# A nanobody against a plant TH1 domain-containing protein

The nanobody covered a patch of strands and loops, bordered by a helix, on a TH1 domain-containing protein from flowering plants (Mesangiospermae). This surface mixed nonpolar side chains with acidic and basic groups and accessible backbone. Every structure and binding outcome described here was computed, not measured.

Target sequence: MKRRILVITDFALYLVDPDADILKRRIALAAVDKLCISKLSDNFFAIIVPTEYDCLMASTRKKEIVDVIIKAIKSTSEYEPQVASSKRFEYHAAAEVIKEVEFEEAEGGVKTRITHKAKS

Starting nanobody: EVQLVESGGGLVQPGGSLRLSCAASGFTFDFHLMSWVRQAPGKGLEWIGRIWGNGRTEYNPSLKSLVTISRDNSKNTLYLQMNSLRAEDTATYYCAREARPYLRLKYWGQGTTVTVSS

Structure prediction before any mutation:
């Protein structure tokens, strides 16, 4: 995973390369359909963007970031994003690239596994 | 594998109503945009509308007043409610899963036929 600055605005999420000051991705808030999290102590969440590609992010501020994204969507839309909690969820990382992330409690924390799935 | 099975078609009188269903399997249903499309005999495909996982809908402007799309994510089922049916609504109706990144209609059901006639 690459380091990015996430900027959350009233209309869009921006992923910026902090070293080059280059915009890497813009996701309109209206295009966000679902947020996927685990309730374990992991740092991951996924943004489901069914018109584009999904995005898996990691941050020690996961809960705060997810809450801010939800509030931003609510402030501009009649529709709430779905929030799914699971120890395993899939995301469409690119054209015909489906990945699955899986979280498992273990001694000393949470194990995280990311695997490719067959195209679907 | 992705499977979509439409049902609920049949004969209905003009002015009547009908609800179609689409049972989905083989994928994570609530993560995907779903569409309804129809094809009248001898004509091309006509997009009816789409529904987001969160329930947001978008409709073909010419059909907006006649149709309502809904989904039940707990049952992996998509619905099309049609009201005030006319003879021109006679068609085979298909549900489809929209592909990413474009809203391409790559995965289709076999269709269910609606006939509107006296």
């Amino acid at each position: 995973m690459k380091r990015r600055i996430l900027v959350i605005t009233d209309f869009a999420l921006y992923l910026v390369d902090p070293d080059a000051d280059i915009l890497k991705r813009r996701i309109a808030l209206a295009a966000v359909d679902k947020l996927c999290i685990s309730k374990l102590s992991d740092n991951f969440f996924a943004i489901i963007v069914p018109t584009e590609y999904d995005c898996l992010m990691a941050s020690t501020r996961k809960k705060e970031i997810v809450d801010v994204i939800i509030k931003a969507i609510k402030s501009t839309s009649e529709y709430e994003p779905q929030v799914a909690s699971s120890k395993r969820f899939e995301y469409h990382a690119a054209a015909e690239v489906i990945k699955e992330v899986e979280f498992e409690e273990a001694e000393g924390g949470v194990k995280t596994r990311i695997t490719h799935k067959a195209k679907s | 594998e992705v499977q979509l099975v439409e049902s609920g078609g049949g004969l209905v009188q003009p002015g009547g109503s009908l609800r179609l269903s689409c049972a989905a399997s083989g994928f994570t249903f609530d993560f995907h945009l779903m569409s309804w499309v129809r094809q009248a005999p001898g004509k091309g495909l006509e997009w009816i509308g789409r529904i987001w996982g969160n329930g947001r809908t978008e409709y073909n402007p010419s059909l907006k007043s006649l149709v309502t799309i809904s989904r039940d994510n707990s049952k992996n089922t998509l619905y099309l409610q049609m009201n005030s049916l006319r003879a021109e609504d006679t068609a085979t109706y298909y549900c489809a899963r929209e592909a990413r990144p474009y809203l391409r209609l790559k995965y289709w059901g076999q269709g269910t036929t609606v006939t509107v006639s006296s």

Numbering runs sequentially along each chain and follows no antibody convention.

All three binding loops met the target. In CDR1, T28 hydrogen-bonded to target E90, D30 formed a salt bridge with target K34, and F31 and L33 supplied nonpolar contacts. In CDR2, W52 lay across the target's A31, D33, P50 and T51, while G53, N54 and R56 made hydrogen bonds. In CDR3, R100 and K106 paired with target D54 and E96, respectively.

Each variant was ranked against the incumbent, the best design up to that point. All edits were made in the binder.

## Trial 1: P101I and L103F

P101I with L103F was expected to leave the strength of the complex about unchanged, so the incumbent stayed. Binder P101 had rested against target E52 and Y53; isoleucine kept E52 and exchanged Y53 for A95. Phenylalanine lost the leucine's contact with target T51. Elsewhere, binder D30, N54 and R100 gained hydrogen bonds, which may have offset the loss.

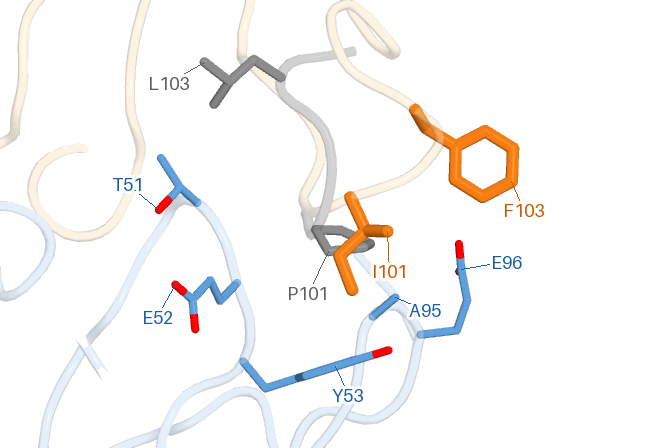
P101I and L103F near target T51, E52, Y53 and A95, with old side chains gray, new ones orange and target residues blue. Dashes in these pictures mark polar contacts in a single prediction; the text goes by what most predictions agree on, which may be fewer bonds.

## Trial 2: D30E and W52L

Incorporating D30E and W52L was predicted to reduce affinity sharply. The variant could not be placed reliably, leaving only the old contacts as a guide. Glutamate kept the charge that had paired with target K34 but lengthened its reach, and leucine probably could not cover the surface spanned by tryptophan's broad ring.

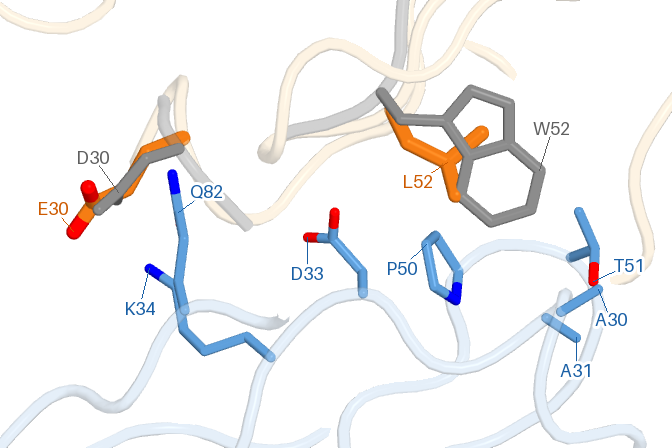
D30E and W52L beside target A31, D33, K34, P50 and T51.

## Trial 3: D30T and H32Q

For D30T with H32Q, the verdict was that predicted binding deteriorated greatly. No dependable pose emerged. Threonine lacked the charge for a salt bridge with target K34, whereas binder H32 had only grazed target H92. The lost charge was a plausible cause, although the edits were not separated.

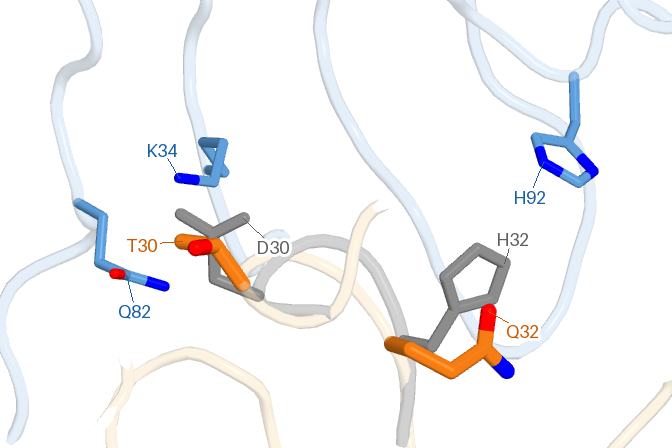
D30T and H32Q laid onto the incumbent's pose, near target K34, Q82 and H92.

## Trial 4: F31I and G53L

With F31I and G53L, the modelled binder appeared to hold the target far less tightly, and its position became uncertain. Binder F31 had lain against target K34, C36 and I48, and the backbone of G53 had hydrogen-bonded to target D33 and Q82. Isoleucine removed a flat ring, while leucine may have crowded a close backbone approach.

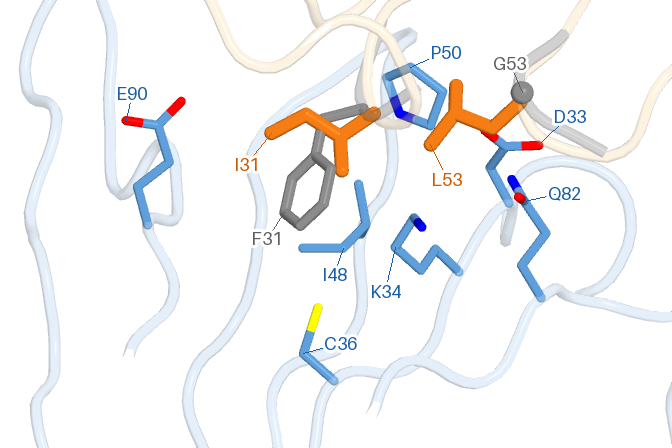
F31I and G53L superimposed on the incumbent's pose, with target D33, K34, C36, I48 and Q82.

## Trial 5: H32Y and R104D

In the model, H32Y with R104D left the nanobody about as good at binding as before, and neither edit was kept. Binder Y32 packed against target H92 and hydrogen-bonded to it, and binder F31 reached target E90. Position 104 made no lasting contact with either charge, but nearby P101 and L103 let go of target T51, E52 and Y53. Gains in CDR1 may have balanced losses in CDR3.

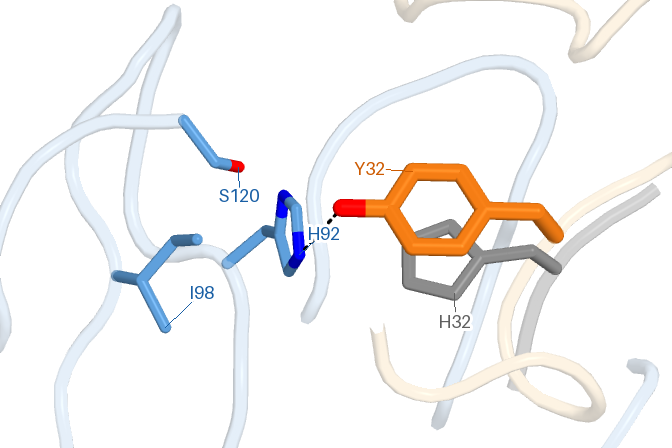
H32Y among target H92, I98 and S120.

## Trial 6: T28S, L33N and R56F

In the computed complex, the variant with T28S, L33N and R56F bound less favorably than the incumbent. Its geometry was unreliable. Serine retained a hydroxyl that might serve target E90, but asparagine replaced the nonpolar side chain against target P50. Phenylalanine could not reproduce the arginine's hydrogen bond to the backbone of target A30.

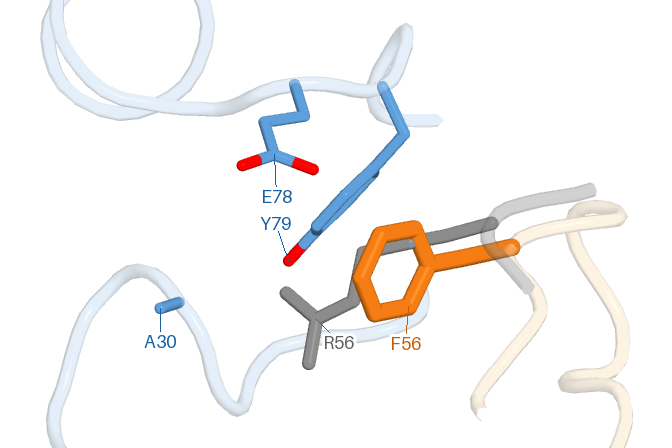
R56F near target A30, E78 and Y79.

## Trial 7: F31Y, W52I and G53S

Together, F31Y, W52I and G53S were expected to weaken the complex greatly. No clear binding mode remained. The edits added a hydroxyl to the ring beside target K34, shrank the side chain covering target P50 and introduced bulk near target D33. Any of these might have disturbed the fit.

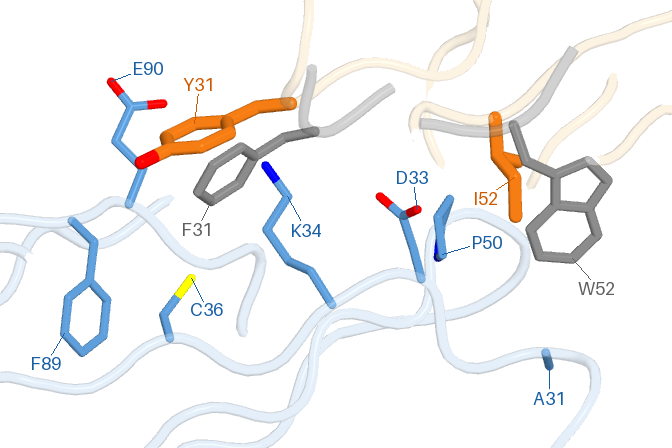
F31Y and W52I with target A31, D33, K34, P50 and E90.

## Trial 8: G53N and Y107L

Introducing G53N and Y107L lowered predicted affinity steeply and left the pose in doubt. Leucine had no hydroxyl to preserve the tyrosine's hydrogen bond to the backbone of target S120. Asparagine, although polar, may have obstructed the approach of CDR2 to target D33.

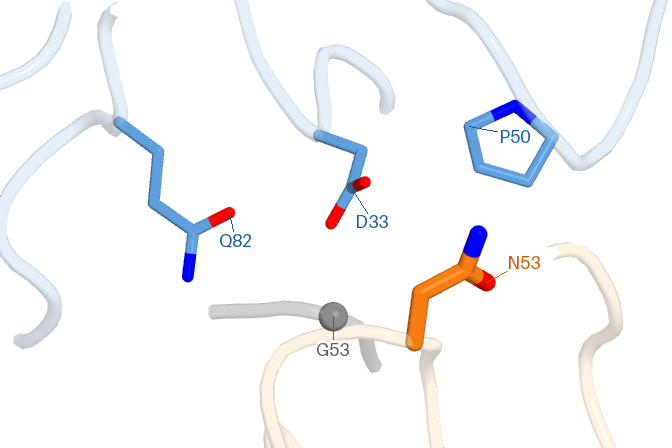
G53N beside target D33, P50 and Q82.

## Trial 9: R97K and R100I

The result for R97K with R100I was a decline in predicted binding. The new contacts could not be established. Binder R97 had merely brushed target S120, but R100 had packed against target P50 and H92 while pairing with D54. Arginine combines a long aliphatic stem with a charged tip, and isoleucine offered neither that reach nor the charge.

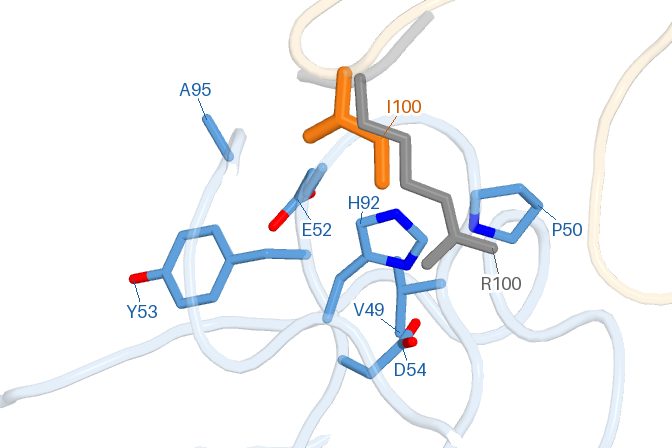
R100I amid target P50, Y53, D54 and H92.

## Trial 10: R56I and R100Y

With R56I and R100Y, the binder was predicted to bind much less tightly, and it found no convincing orientation. The edits removed the hydrogen-bond donor to target A30 and the ionic partner of target D54. Losing both positive charges probably also suited this acid-rich region poorly.

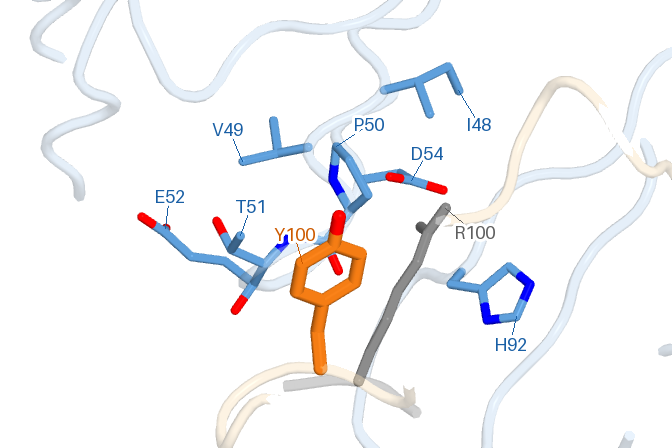
R100Y laid onto the incumbent's pose, near target P50, E52, D54 and H92.

## Trial 11: T28N, G53N and R56M

As modelled, T28N, G53N and R56M left the nanobody far worse at binding, with no trustworthy placement. Each original residue had made a hydrogen bond, with partners including target E90, D33 and A30, respectively. Methionine could mimic the stem of arginine but not its donor groups, and asparagine again filled space that glycine had left open.

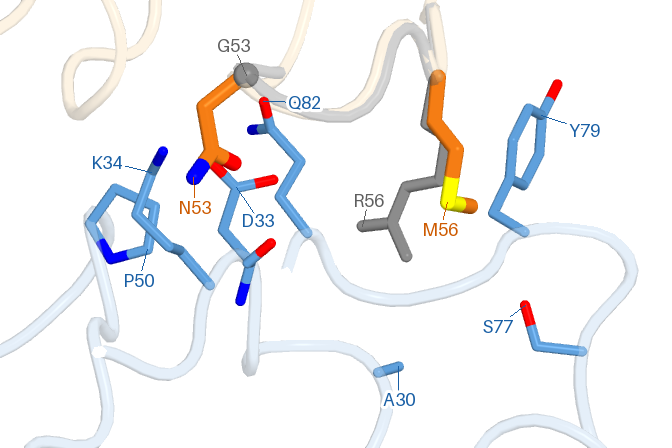
G53N and R56M overlaid on the incumbent's pose, with target A30, D33, Y79 and Q82.

## Trial 12: D30Y, F31Y and R100S

In the calculations, the variant with D30Y, F31Y and R100S bound far less favorably than the incumbent. Its pose was unresolved, but it lacked the charges for the salt bridges to target K34 and D54. Their loss could have masked any effect of tyrosine at binder position 31.

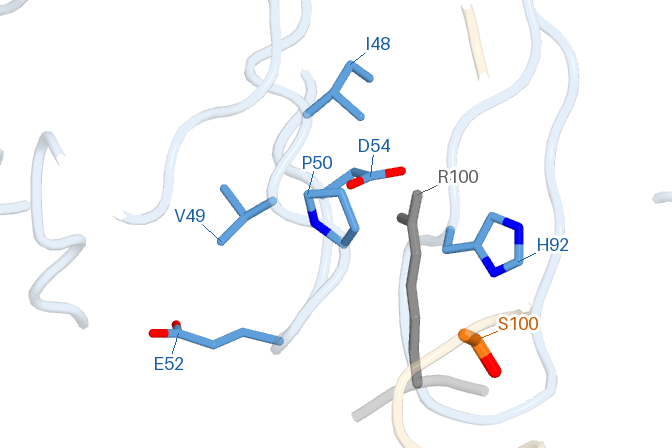
R100S near target P50, D54 and H92.

## Trial 13: F31I and G53E

F31I with G53E was expected to weaken the complex severely, and no credible arrangement emerged. The aromatic ring against target K34 and I48 was again missing. Glutamate would also have brought bulk and a like charge close to target D33.

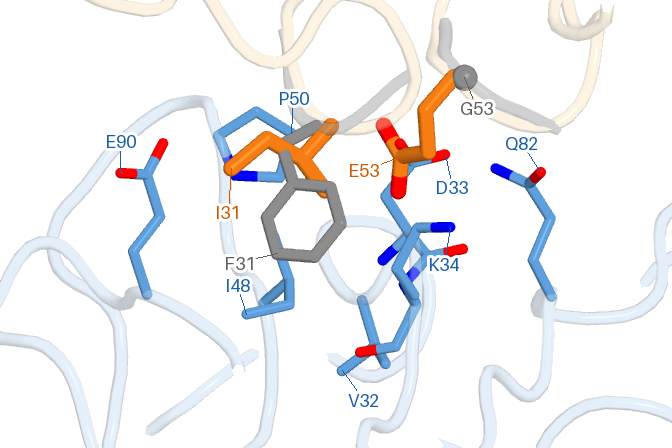
F31I and G53E placed on the incumbent's pose, beside target D33, K34, I48 and Q82.

## Trial 14: F31Y and H32Y

For F31Y with H32Y, the verdict was that predicted binding improved greatly, and this variant became the incumbent. Binder Y31 kept the packing against target K34 and I48, exchanged C36 for E90, and hydrogen-bonded to the E90 backbone. Binder Y32 settled against target H92 and hydrogen-bonded to both H92 and S120. Binder D30 and N54 gained bonds to target Q82 and E80, respectively, while binder G53 lost its bond to Q82.

Tyrosine's combination of ring and hydroxyl plausibly suited this partly polar surface. Neither edit had been tried alone, so the credit belonged to the pair.

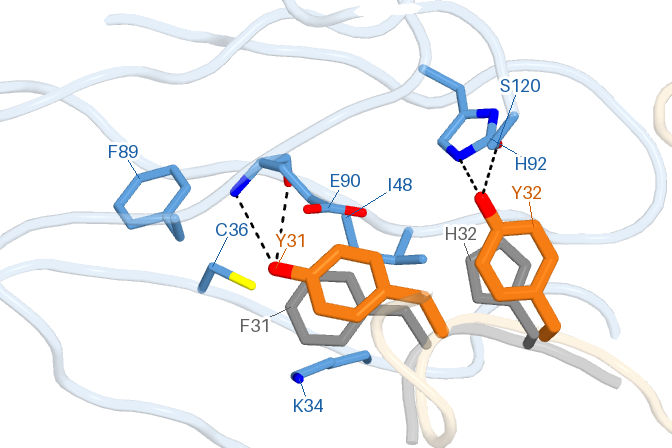
F31Y and H32Y with target K34, I48, E90, H92 and S120.

## Trial 15: D30S, L33H and L103E

With D30S, L33H and L103E, the modelled binder appeared to bind far less tightly, and the edits were dropped. Serine reduced the salt bridge with target K34 to a hydrogen bond. Histidine still lay against target P50, and binder position 103, without a stable contact in this incumbent, only skimmed target H92. Binder Y32 lost its hold on target H92, and binder W52 lost target P50. New contacts with target A30 and Q82 apparently did not compensate.

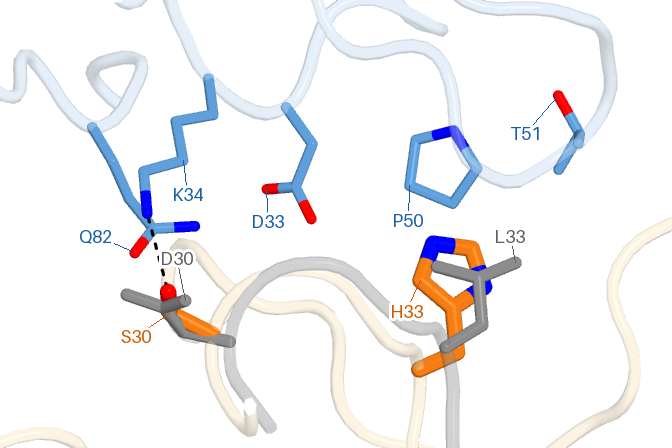
D30S and L33H near target K34, P50 and Q82.

## Trial 16: L33N, Y102G and K106A

In the model, L33N, Y102G and K106A left the nanobody better at binding, and all were carried forward. Binder Y102 had made no persistent contact, whereas glycine formed a backbone-to-backbone hydrogen bond with target T51, perhaps through greater flexibility. Binder N73, in the framework, and R100 gained hydrogen bonds to target Q82 and H92, respectively, and binder P101 reached target A95.

Against this, binder N33 touched target P50 and T51 only lightly, A106 gave up the salt bridge to target E96, and Y32 lost its hydrogen bond to target H92. The net gain could not be assigned to a single edit.

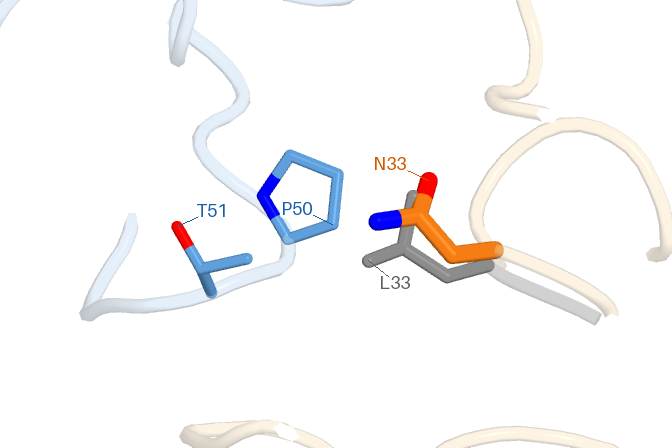
L33N beside target P50 and T51.

## The best design

The variant from trial 16 ranked highest. It carried F31Y, H32Y, L33N, Y102G and K106A, and was predicted to bind far better than the start, through a confidently modelled interface.

Final nanobody: EVQLVESGGGLVQPGGSLRLSCAASGFTFDYYNMSWVRQAPGKGLEWIGRIWGNGRTEYNPSLKSLVTISRDNSKNTLYLQMNSLRAEDTATYYCAREARPGLRLAYWGQGTTVTVSS

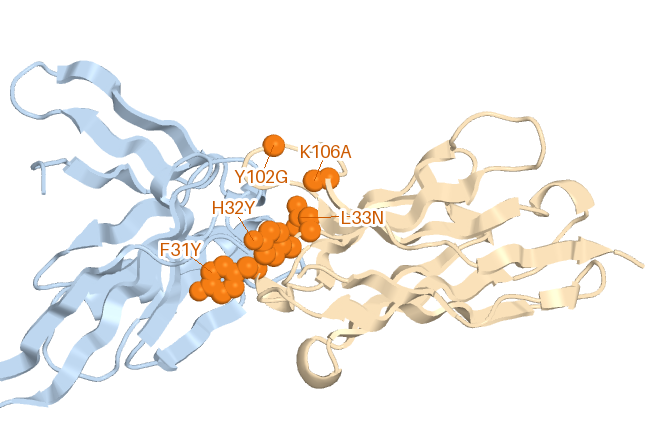
The whole final complex, with the target pale blue, the binder pale orange and side chains that differ from the start as orange spheres.

## What this target wants from a binder

In CDR1, the predictions favored aspartate at 30, paired with target K34, and tyrosines together at 31 and 32. Of these tyrosines, Y31 had the clearer role in the final interface, packing against the target's strands and bonding to the backbone of E90, a residue also engaged by binder T28.

In CDR2, they favored a broad tryptophan at 52, glycine at 53 and asparagine at 54 for backbone bonds to target D33, and arginine at 56 to reach target A30. In CDR3, they favored arginine at 100 opposite target D54, followed by a loop that approached target T51 through glycine at 102. Positions 101, 103 and 104 tolerated some change, and binder L33 and K106 were dispensable in combination with Y102G.

The predictions argued against adding a side chain at binder position 53, shrinking W52, or replacing D30, R56 or R100. Every variant with such an edit ranked lower, although each carried other edits too, so these preferences remain inferences.